# Minibinder design against Diacronema lutheri nitrate reductase

The target is nitrate reductase from Diacronema lutheri, possibly a single domain of it.

Target sequence: MIQLGKANGAARAELARVRDAVEAKLPASGEWADVAVMVNQIECKEPGCAPIETVISLLVIGAPRKAKVFKPVAEVTEADVDAVVLELLRIGAPAS

Starting binder: MKKLSKKEKIEHYRQLIIEVLKDIKSDKKKYEFDADGFANFLKKFAKKFPKEFKEILAELLEKAKKIGREEIYEVIKEVAKEA

Modelled complex:
Amino acid sequence: MIQLGKANGAARAELARVRDAVEAKLPASGEWADVAVMVNQIECKEPGCAPIETVISLLVIGAPRKAKVFKPVAEVTEADVDAVVLELLRIGAPAS
Amino acid sequence: MKKLSKKEKIEHYRQLIIEVLKDIKSDKKKYEFDADGFANFLKKFAKKFPKEFKEILAELLEKAKKIGREEIYEVIKEVAKEA
């Protein structure tokens, strides 16, 4: 009997929740159609840093991008996602 | 950002995989890795460039074994079955 993923189910669900929310706010066509989104929770060891942070990555071929939310993934809100998406799209948003 | 050739796109896929795996090696300290998101990325690579994905598959599996996180190894195996 294989017992995969049972111990990490709650964390996995929170990563998926945030990933899905980011994906829903990305343009569905053009250069964004092939973008993969990753949402990782990492420990920040730097002085003055929050102990746990969420890193949201757009795996854009030729121009990868990251943005951080300085809280655990379980605490990331829709407002946090809105702000992250705006930041991530800013780099790749030409005038037209 | 300029338009990328097929060969440049393949190289960028390889580079992004390396960068993702590099972050995992720094994850000895409470790192929740998005294996499903990584699998989604690998599926895009394998679908667009199946030959080139298969050429690096053995290397990817070896790197995943050295990292010691089963979820990474398993998602690579699952993507490879579909390629």
């Amino acid at each position: 009997m294989i017992q995969l993923g049972k111990a990490n189910g709650a964390a996995r669900a929170e990563l998926a929740r945030v990933r899905d929310a980011v994906e829903a706010k990305l343009p569905a066509s053009g250069e964004w159609a092939d973008v993969a989104v990753m949402v990782n929770q990492i420990e920040c060891k730097e002085p003055g840093c929050a102990p746990i942070e969420t890193v949201i990555s757009l795996l854009v071929i030729g121009a990868p991008r990251k943005a951080k939310v300085f809280k655990p993934v379980a605490e990331v809100t829709e407002a946090d996602v809105d702000a992250v998406v705006l930041e991530l799209l800013r780099i790749g948003a030409p005038a037209s | 950002m300029k338009k990328l050739s097929k060969k440049e796109k393949i190289e960028h896929y390889r580079q992004l995989i390396i960068e993702v795996l590099k972050d995992i090696k720094s994850d000895k300290k409470k790192y929740e890795f998005d294996a499903d998101g990584f699998a989604n990325f690998l599926k895009k690579f394998a679908k667009k460039f199946p030959k080139e994905f298969k050429e690096i598959l053995a290397e990817l599996l070896e790197k995943a074994k050295k990292i010691g996180r089963e979820e990474i190894y398993e998602v690579i195996k699952e993507v490879a079955k579909e390629a």

All structures and outcomes here are computed predictions that have not been verified by measurement.

1. Asn40Arg/Phe41Tyr, in the binder's second helix, ranks worse than the starting design. Arg40 forms salt bridges with target Asp20 and Glu23 but brings its positive charge close to target Arg19. Tyr41 keeps target Ala36 and Leu59 while losing Ile61. Either repulsion or reduced hydrophobic contact could be responsible.

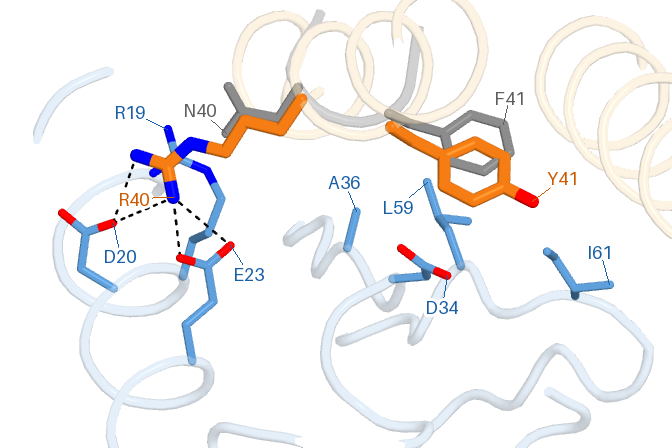
Asn40Arg/Phe41Tyr near target Arg19, Glu23 and Leu59, with old side chains gray, new ones orange and target residues blue. Dashes in these pictures mark polar contacts in a single prediction; a bond that most other predictions lack is treated as absent in the text.

2. Val20Ala/Phe33Leu is predicted to be neutral and is not kept. In the first helix, alanine no longer reaches target Met38 and Leu59, while loop residue Leu33 only grazes Met38. New contacts from binder His12 and Lys44, including hydrogen bonds to the target backbone, may compensate.

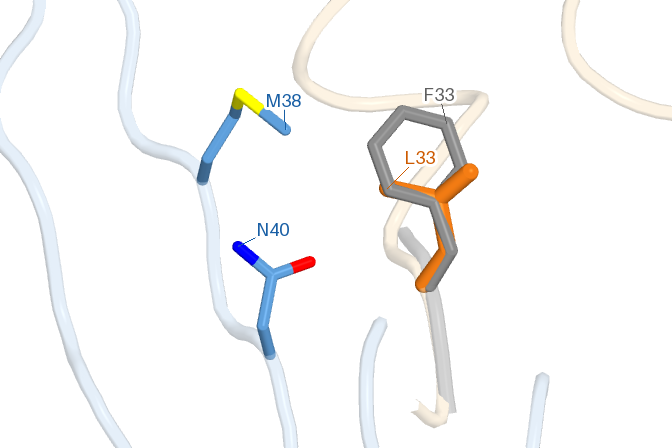
Phe33Leu beside target Met38 and Asn40.

3. With Lys30Arg/Asp36Ser/Phe38Ile, computed binding goes down sharply. In the second helix, Ser36 gives up the salt bridge to target Arg12, while Ile38 still meets target Met38. Loop residue Arg30 approaches the like charge of target Lys45. Electrostatics is a plausible cause, although binder Phe33 and Asp34 also lose Met38.

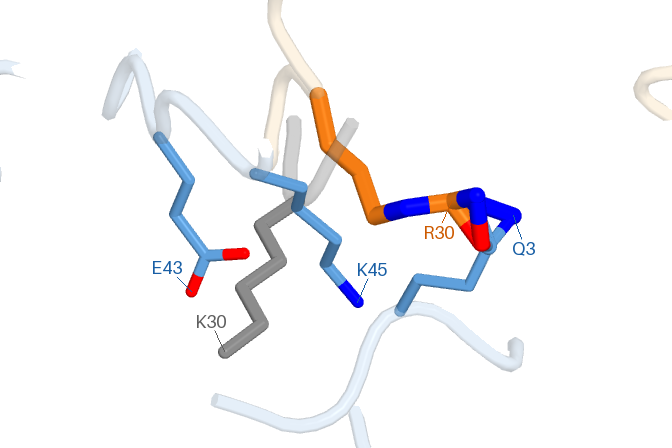
Lys30Arg with target Glu43 and Lys45.

4. Lys30Asp ranks level with the incumbent, still the starting design. Both side chains only brush the target strand around Gln41, which may explain why reversing the charge at this loop position matters little.

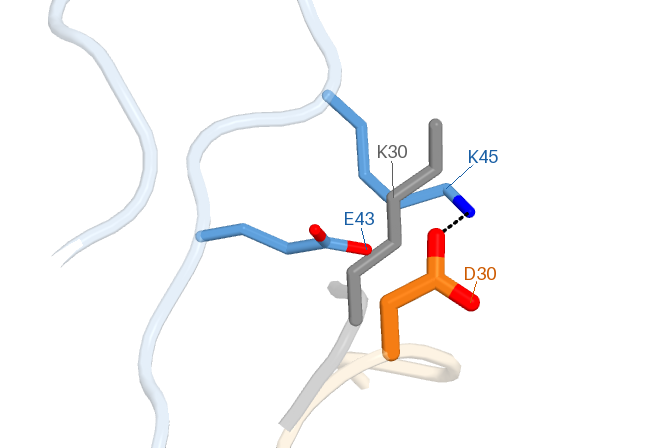
Lys30Asp with target Glu43 and Lys45.

5. Lys44Leu outperforms the incumbent in silico and is carried forward. This second-helix position stays against target Asp34 and loses Ala36, while binder Lys30 gains a salt bridge to target Glu43. Removing a lysine beside an aspartate is not an obvious gain, and the local contacts do not explain it.

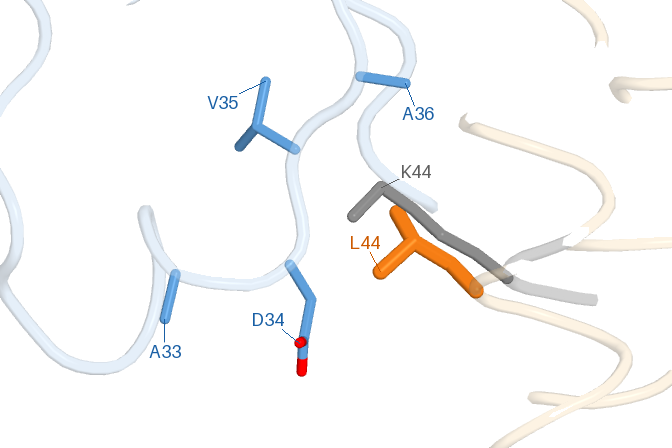
Lys44Leu beside target Asp34, Val35 and Ala36.

6. Lys2Pro/Lys48His/Glu74Asn is predicted to be beneficial and becomes the incumbent. His48, in the second helix, exchanges a salt bridge with target Asp34 for a hydrogen bond and remains nestled against it. Binder positions 2, near the N-terminus, and 74, in the fourth helix, make no lasting target contact before or after. His48 is the visible interface change, but its contribution is not isolated.

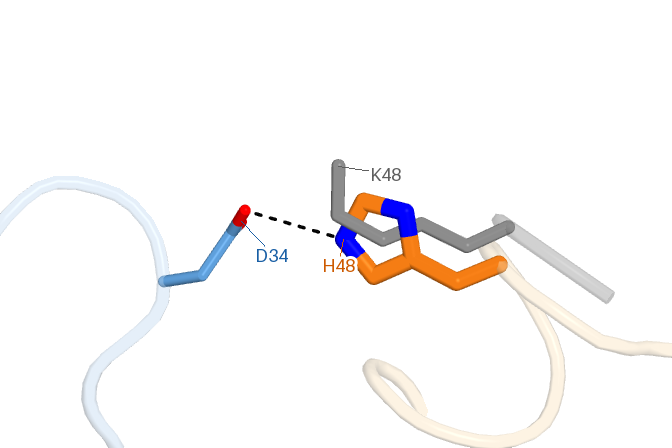
Lys48His beside target Asp34.

7. Asp36His/Asn40Pro ranks far worse. His36 loses the salt bridge to target Arg12, and binder Asp34 and Phe38 come away from target Met38. Asn40 has only marginal contacts to lose, but proline lacks a backbone hydrogen-bond donor and may distort the second helix. Either replacement could account for the drop.

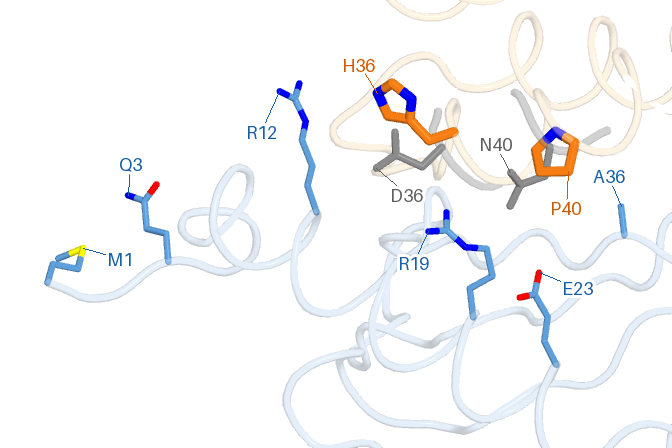
Asp36His/Asn40Pro with target Arg12, Arg19 and Glu23.

8. Asp23Gln/Lys30Ser is predicted to be tolerated, without displacing the incumbent. Loop position 23 stays at the edge of contact with target Lys66. Ser30 loses lysine's packing against target Glu43 but preserves their main-chain hydrogen bond, which needs no particular side chain.

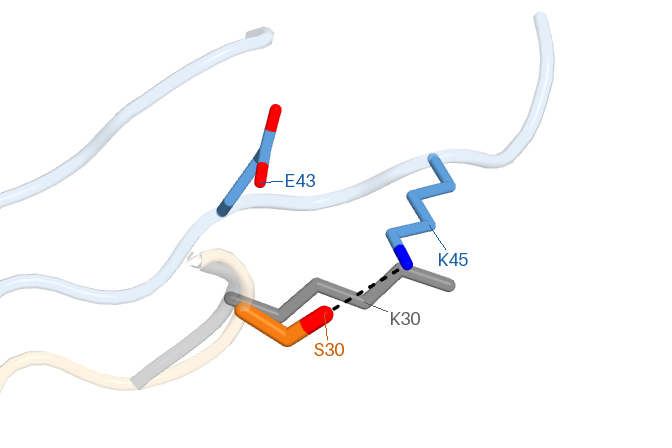
Lys30Ser near target Glu43 and Lys45.

9. Gly37Glu is predicted to be strongly deleterious. The glycine, in the second helix, lightly contacts the target strand from Ala36 to Met38. Glutamate adds a salt bridge to target Arg19 and a hydrogen bond to the Val39 backbone, but the binder shifts, separating its Val20 from target Leu59 and breaking its Lys30 hydrogen bond to target Glu43. There is probably too little room for this side chain, however suitable its charge.

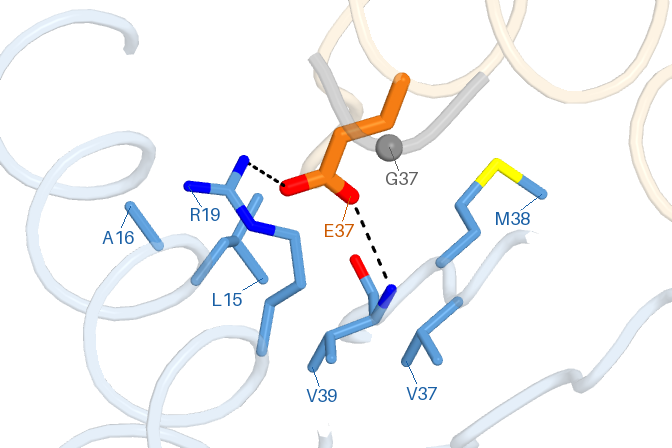
Gly37Glu among target Arg19, Met38 and Val39.

10. Asp34His/Gly37Gln/Lys43Leu underperforms badly in silico. The candidate cannot be placed reliably on the target, so its contacts are unknown. In the incumbent, loop residue Asp34 pairs with target Arg19 and hydrogen-bonds to the Val39 backbone, whereas binder Lys43 has no steady partner. Losing that aspartate while crowding position 37 is a likely explanation.

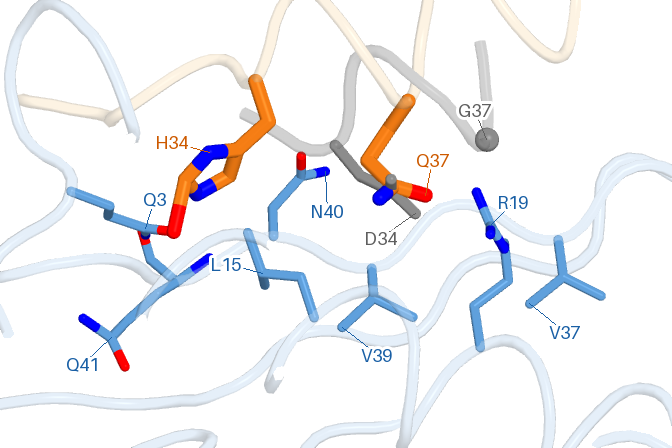
Asp34His/Gly37Gln with target Arg19, Val39 and Asn40.

11. For Leu16Phe/Glu32Asp/Phe41Val, computed binding falls steeply. Phe16, in the first helix, spreads onto target Met38, Ser57 and Leu58, while the smaller Val41 abandons target Ala36, Leu59 and Ile61 for Met38. Loop residue Asp32 keeps the main-chain bond to target Gln41. The binder changes position, suggesting that the redistributed hydrophobic bulk fits poorly.

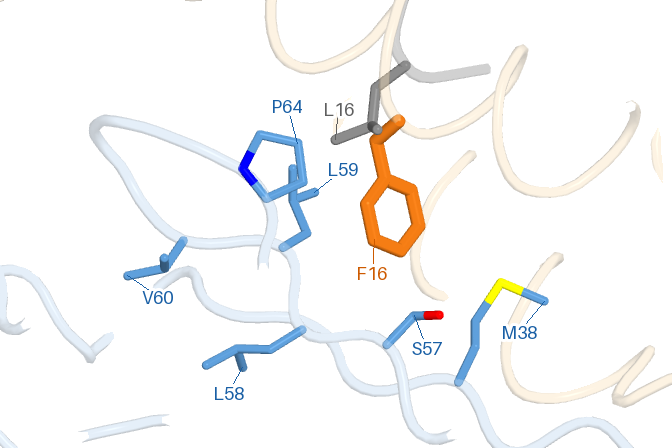
Leu16Phe among target Met38, Leu59 and Pro64.

12. Leu16Ala/Glu32Gln is predicted to be highly damaging. Ala16 retains target Pro64 but cannot reach Leu59, and binder Phe41 loses target Ile61. Gln32 preserves the contacts with target Gln41, though the nearby bond from binder Lys30 to target Glu43 disappears. An underfilled hydrophobic patch seems the likelier cause, but neither replacement is tested alone.

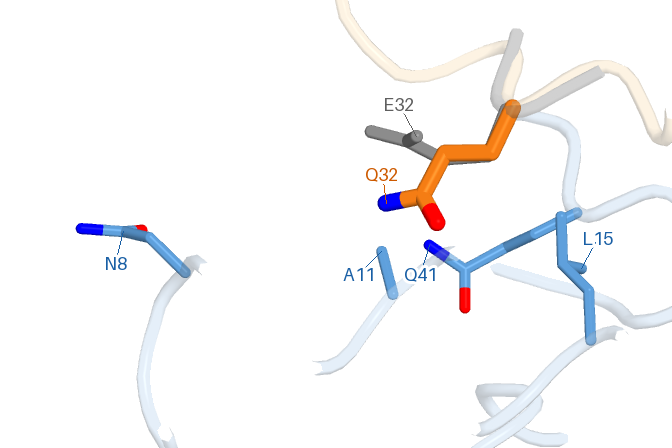
Glu32Gln near target Ala11 and Gln41.

13. Tyr31Met/Asp34Glu ranks far worse than the incumbent. In the loop, Met31 covers target Asn40 and Ile42 as tyrosine does. Glu34 keeps the salt bridge to target Arg19 but loses the hydrogen bonds to Val39 and Asn40, and binder Asp36 parts from target Arg12. This suggests that position 34 depends on aspartate's short reach, with charge alone being insufficient.

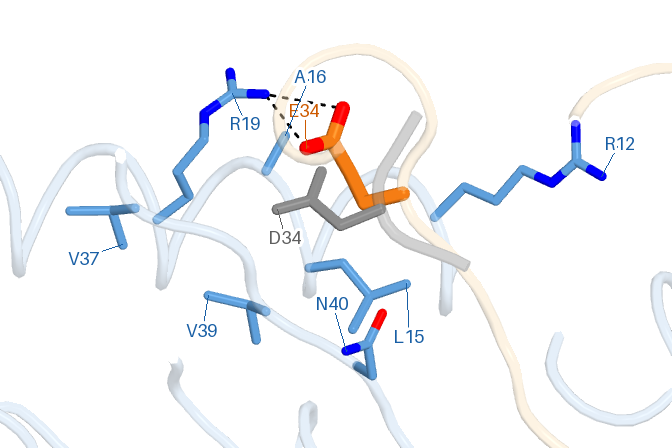
Asp34Glu with target Arg12, Arg19, Val39 and Asn40.

14. Leu16Met leaves computed binding about unchanged, and the incumbent stays. The flexible, nonpolar methionine retains target Leu59 and Pro64 and adds Val60 and Ile61. Binder Val20 meanwhile loses target Leu59, possibly cancelling any gain.

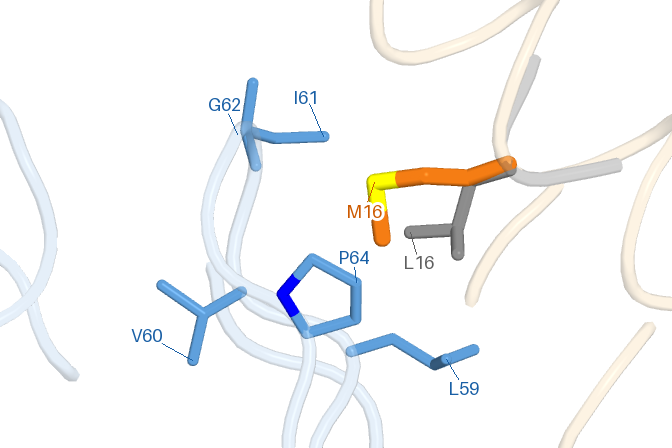
Leu16Met beside target Leu59, Ile61 and Pro64.

15. Tyr13Phe/Glu32Asp/Phe41Met underperforms by a wide margin in silico. Phe13, in the first helix, adds target Leu59 and Val60, Asp32 gains a salt bridge to target Arg12, and Met41 trades target Ile61 for Met38. The binder shifts, and its His12, Val20 and Tyr31 lose established contacts. The new interactions apparently fail to repay that disruption.

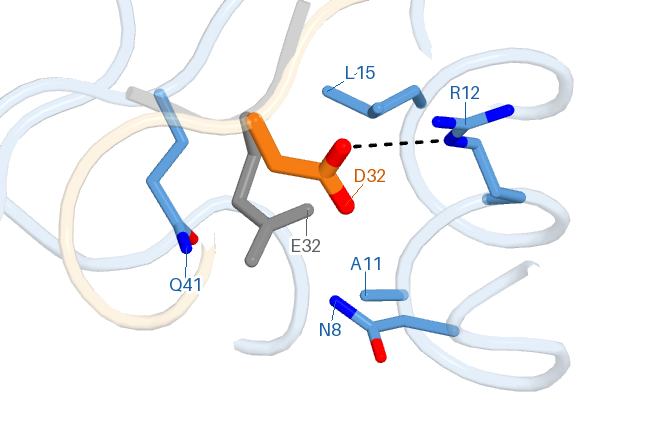
Glu32Asp with target Arg12, Leu15 and Gln41.

16. Met1Ser/Leu16Ile is predicted to be advantageous and is kept. The N-terminal serine hydrogen-bonds to the backbone of target Pro94, where methionine has no stable contact. Branched Ile16 holds target Leu59 and Pro64 and adds Ile61. Binder His12 gains a hydrogen bond to target Gly62, although binder Phe38 and Phe41 lose target Met38 and Ile61, respectively. Either replacement may supply the benefit.

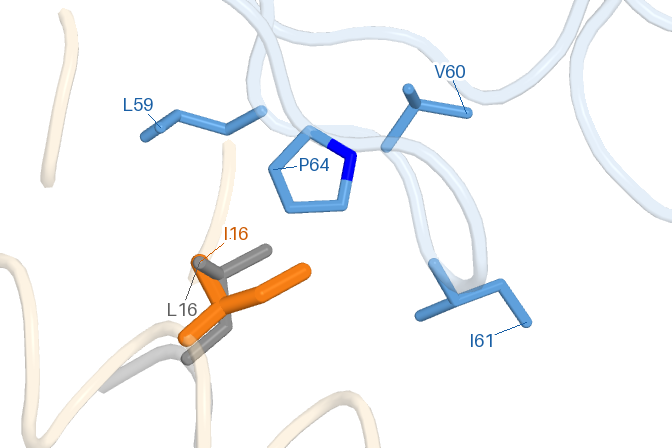
Leu16Ile beside target Leu59, Ile61 and Pro64.

The best design is candidate 16, carrying Met1Ser/Lys2Pro/Leu16Ile/Lys44Leu/Lys48His/Glu74Asn. It ranks far better than the start, and its interface is predicted with confidence.

Final binder: SPKLSKKEKIEHYRQIIIEVLKDIKSDKKKYEFDADGFANFLKLFAKHFPKEFKEILAELLEKAKKIGREEIYNVIKEVAKEA

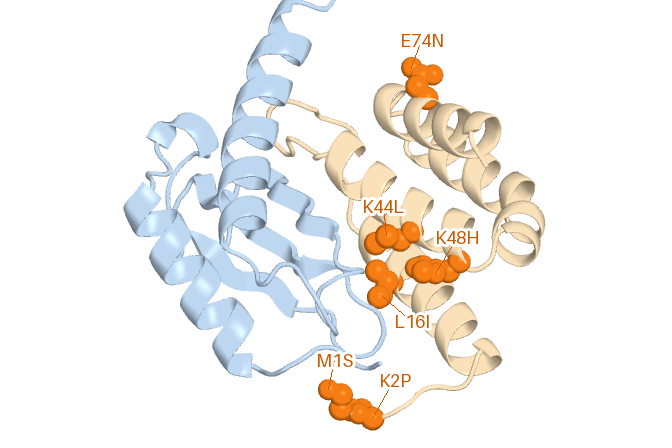
The final complex, with the target pale blue, the binder pale orange and side chains that differ from the start as orange spheres.

The predictions favor a binder whose loop runs along the target strand from Met38 to Glu43. Binder positions 30 and 32 supply main-chain hydrogen bonds, and position 30 accepts lysine, aspartate or serine. Binder Asp34 and Asp36 pair with target Arg19 and Arg12, respectively. Every candidate replacing either aspartate ranks far worse, though always alongside other replacements. Neighboring Gly37 appears best left small.

The target's hydrophobic patch of Met38, Leu59, Ile61 and Pro64 is covered by binder His12, Tyr13, Ile16, Val20, Phe33 and Phe41. Here the predictions favor a medium-sized nonpolar side chain at 16 and phenylalanine at 41, while 20 and 33 tolerate smaller residues. At the edges, the preferred design sets Leu44 and His48 against target Asp34, and Ser1, Pro2 and Leu4 along the target's tail from Pro94 to Ser96. The predictions argue against proline in the second helix, arginine near the target's positive charges, and extra contacts that come at the cost of shifting the binder.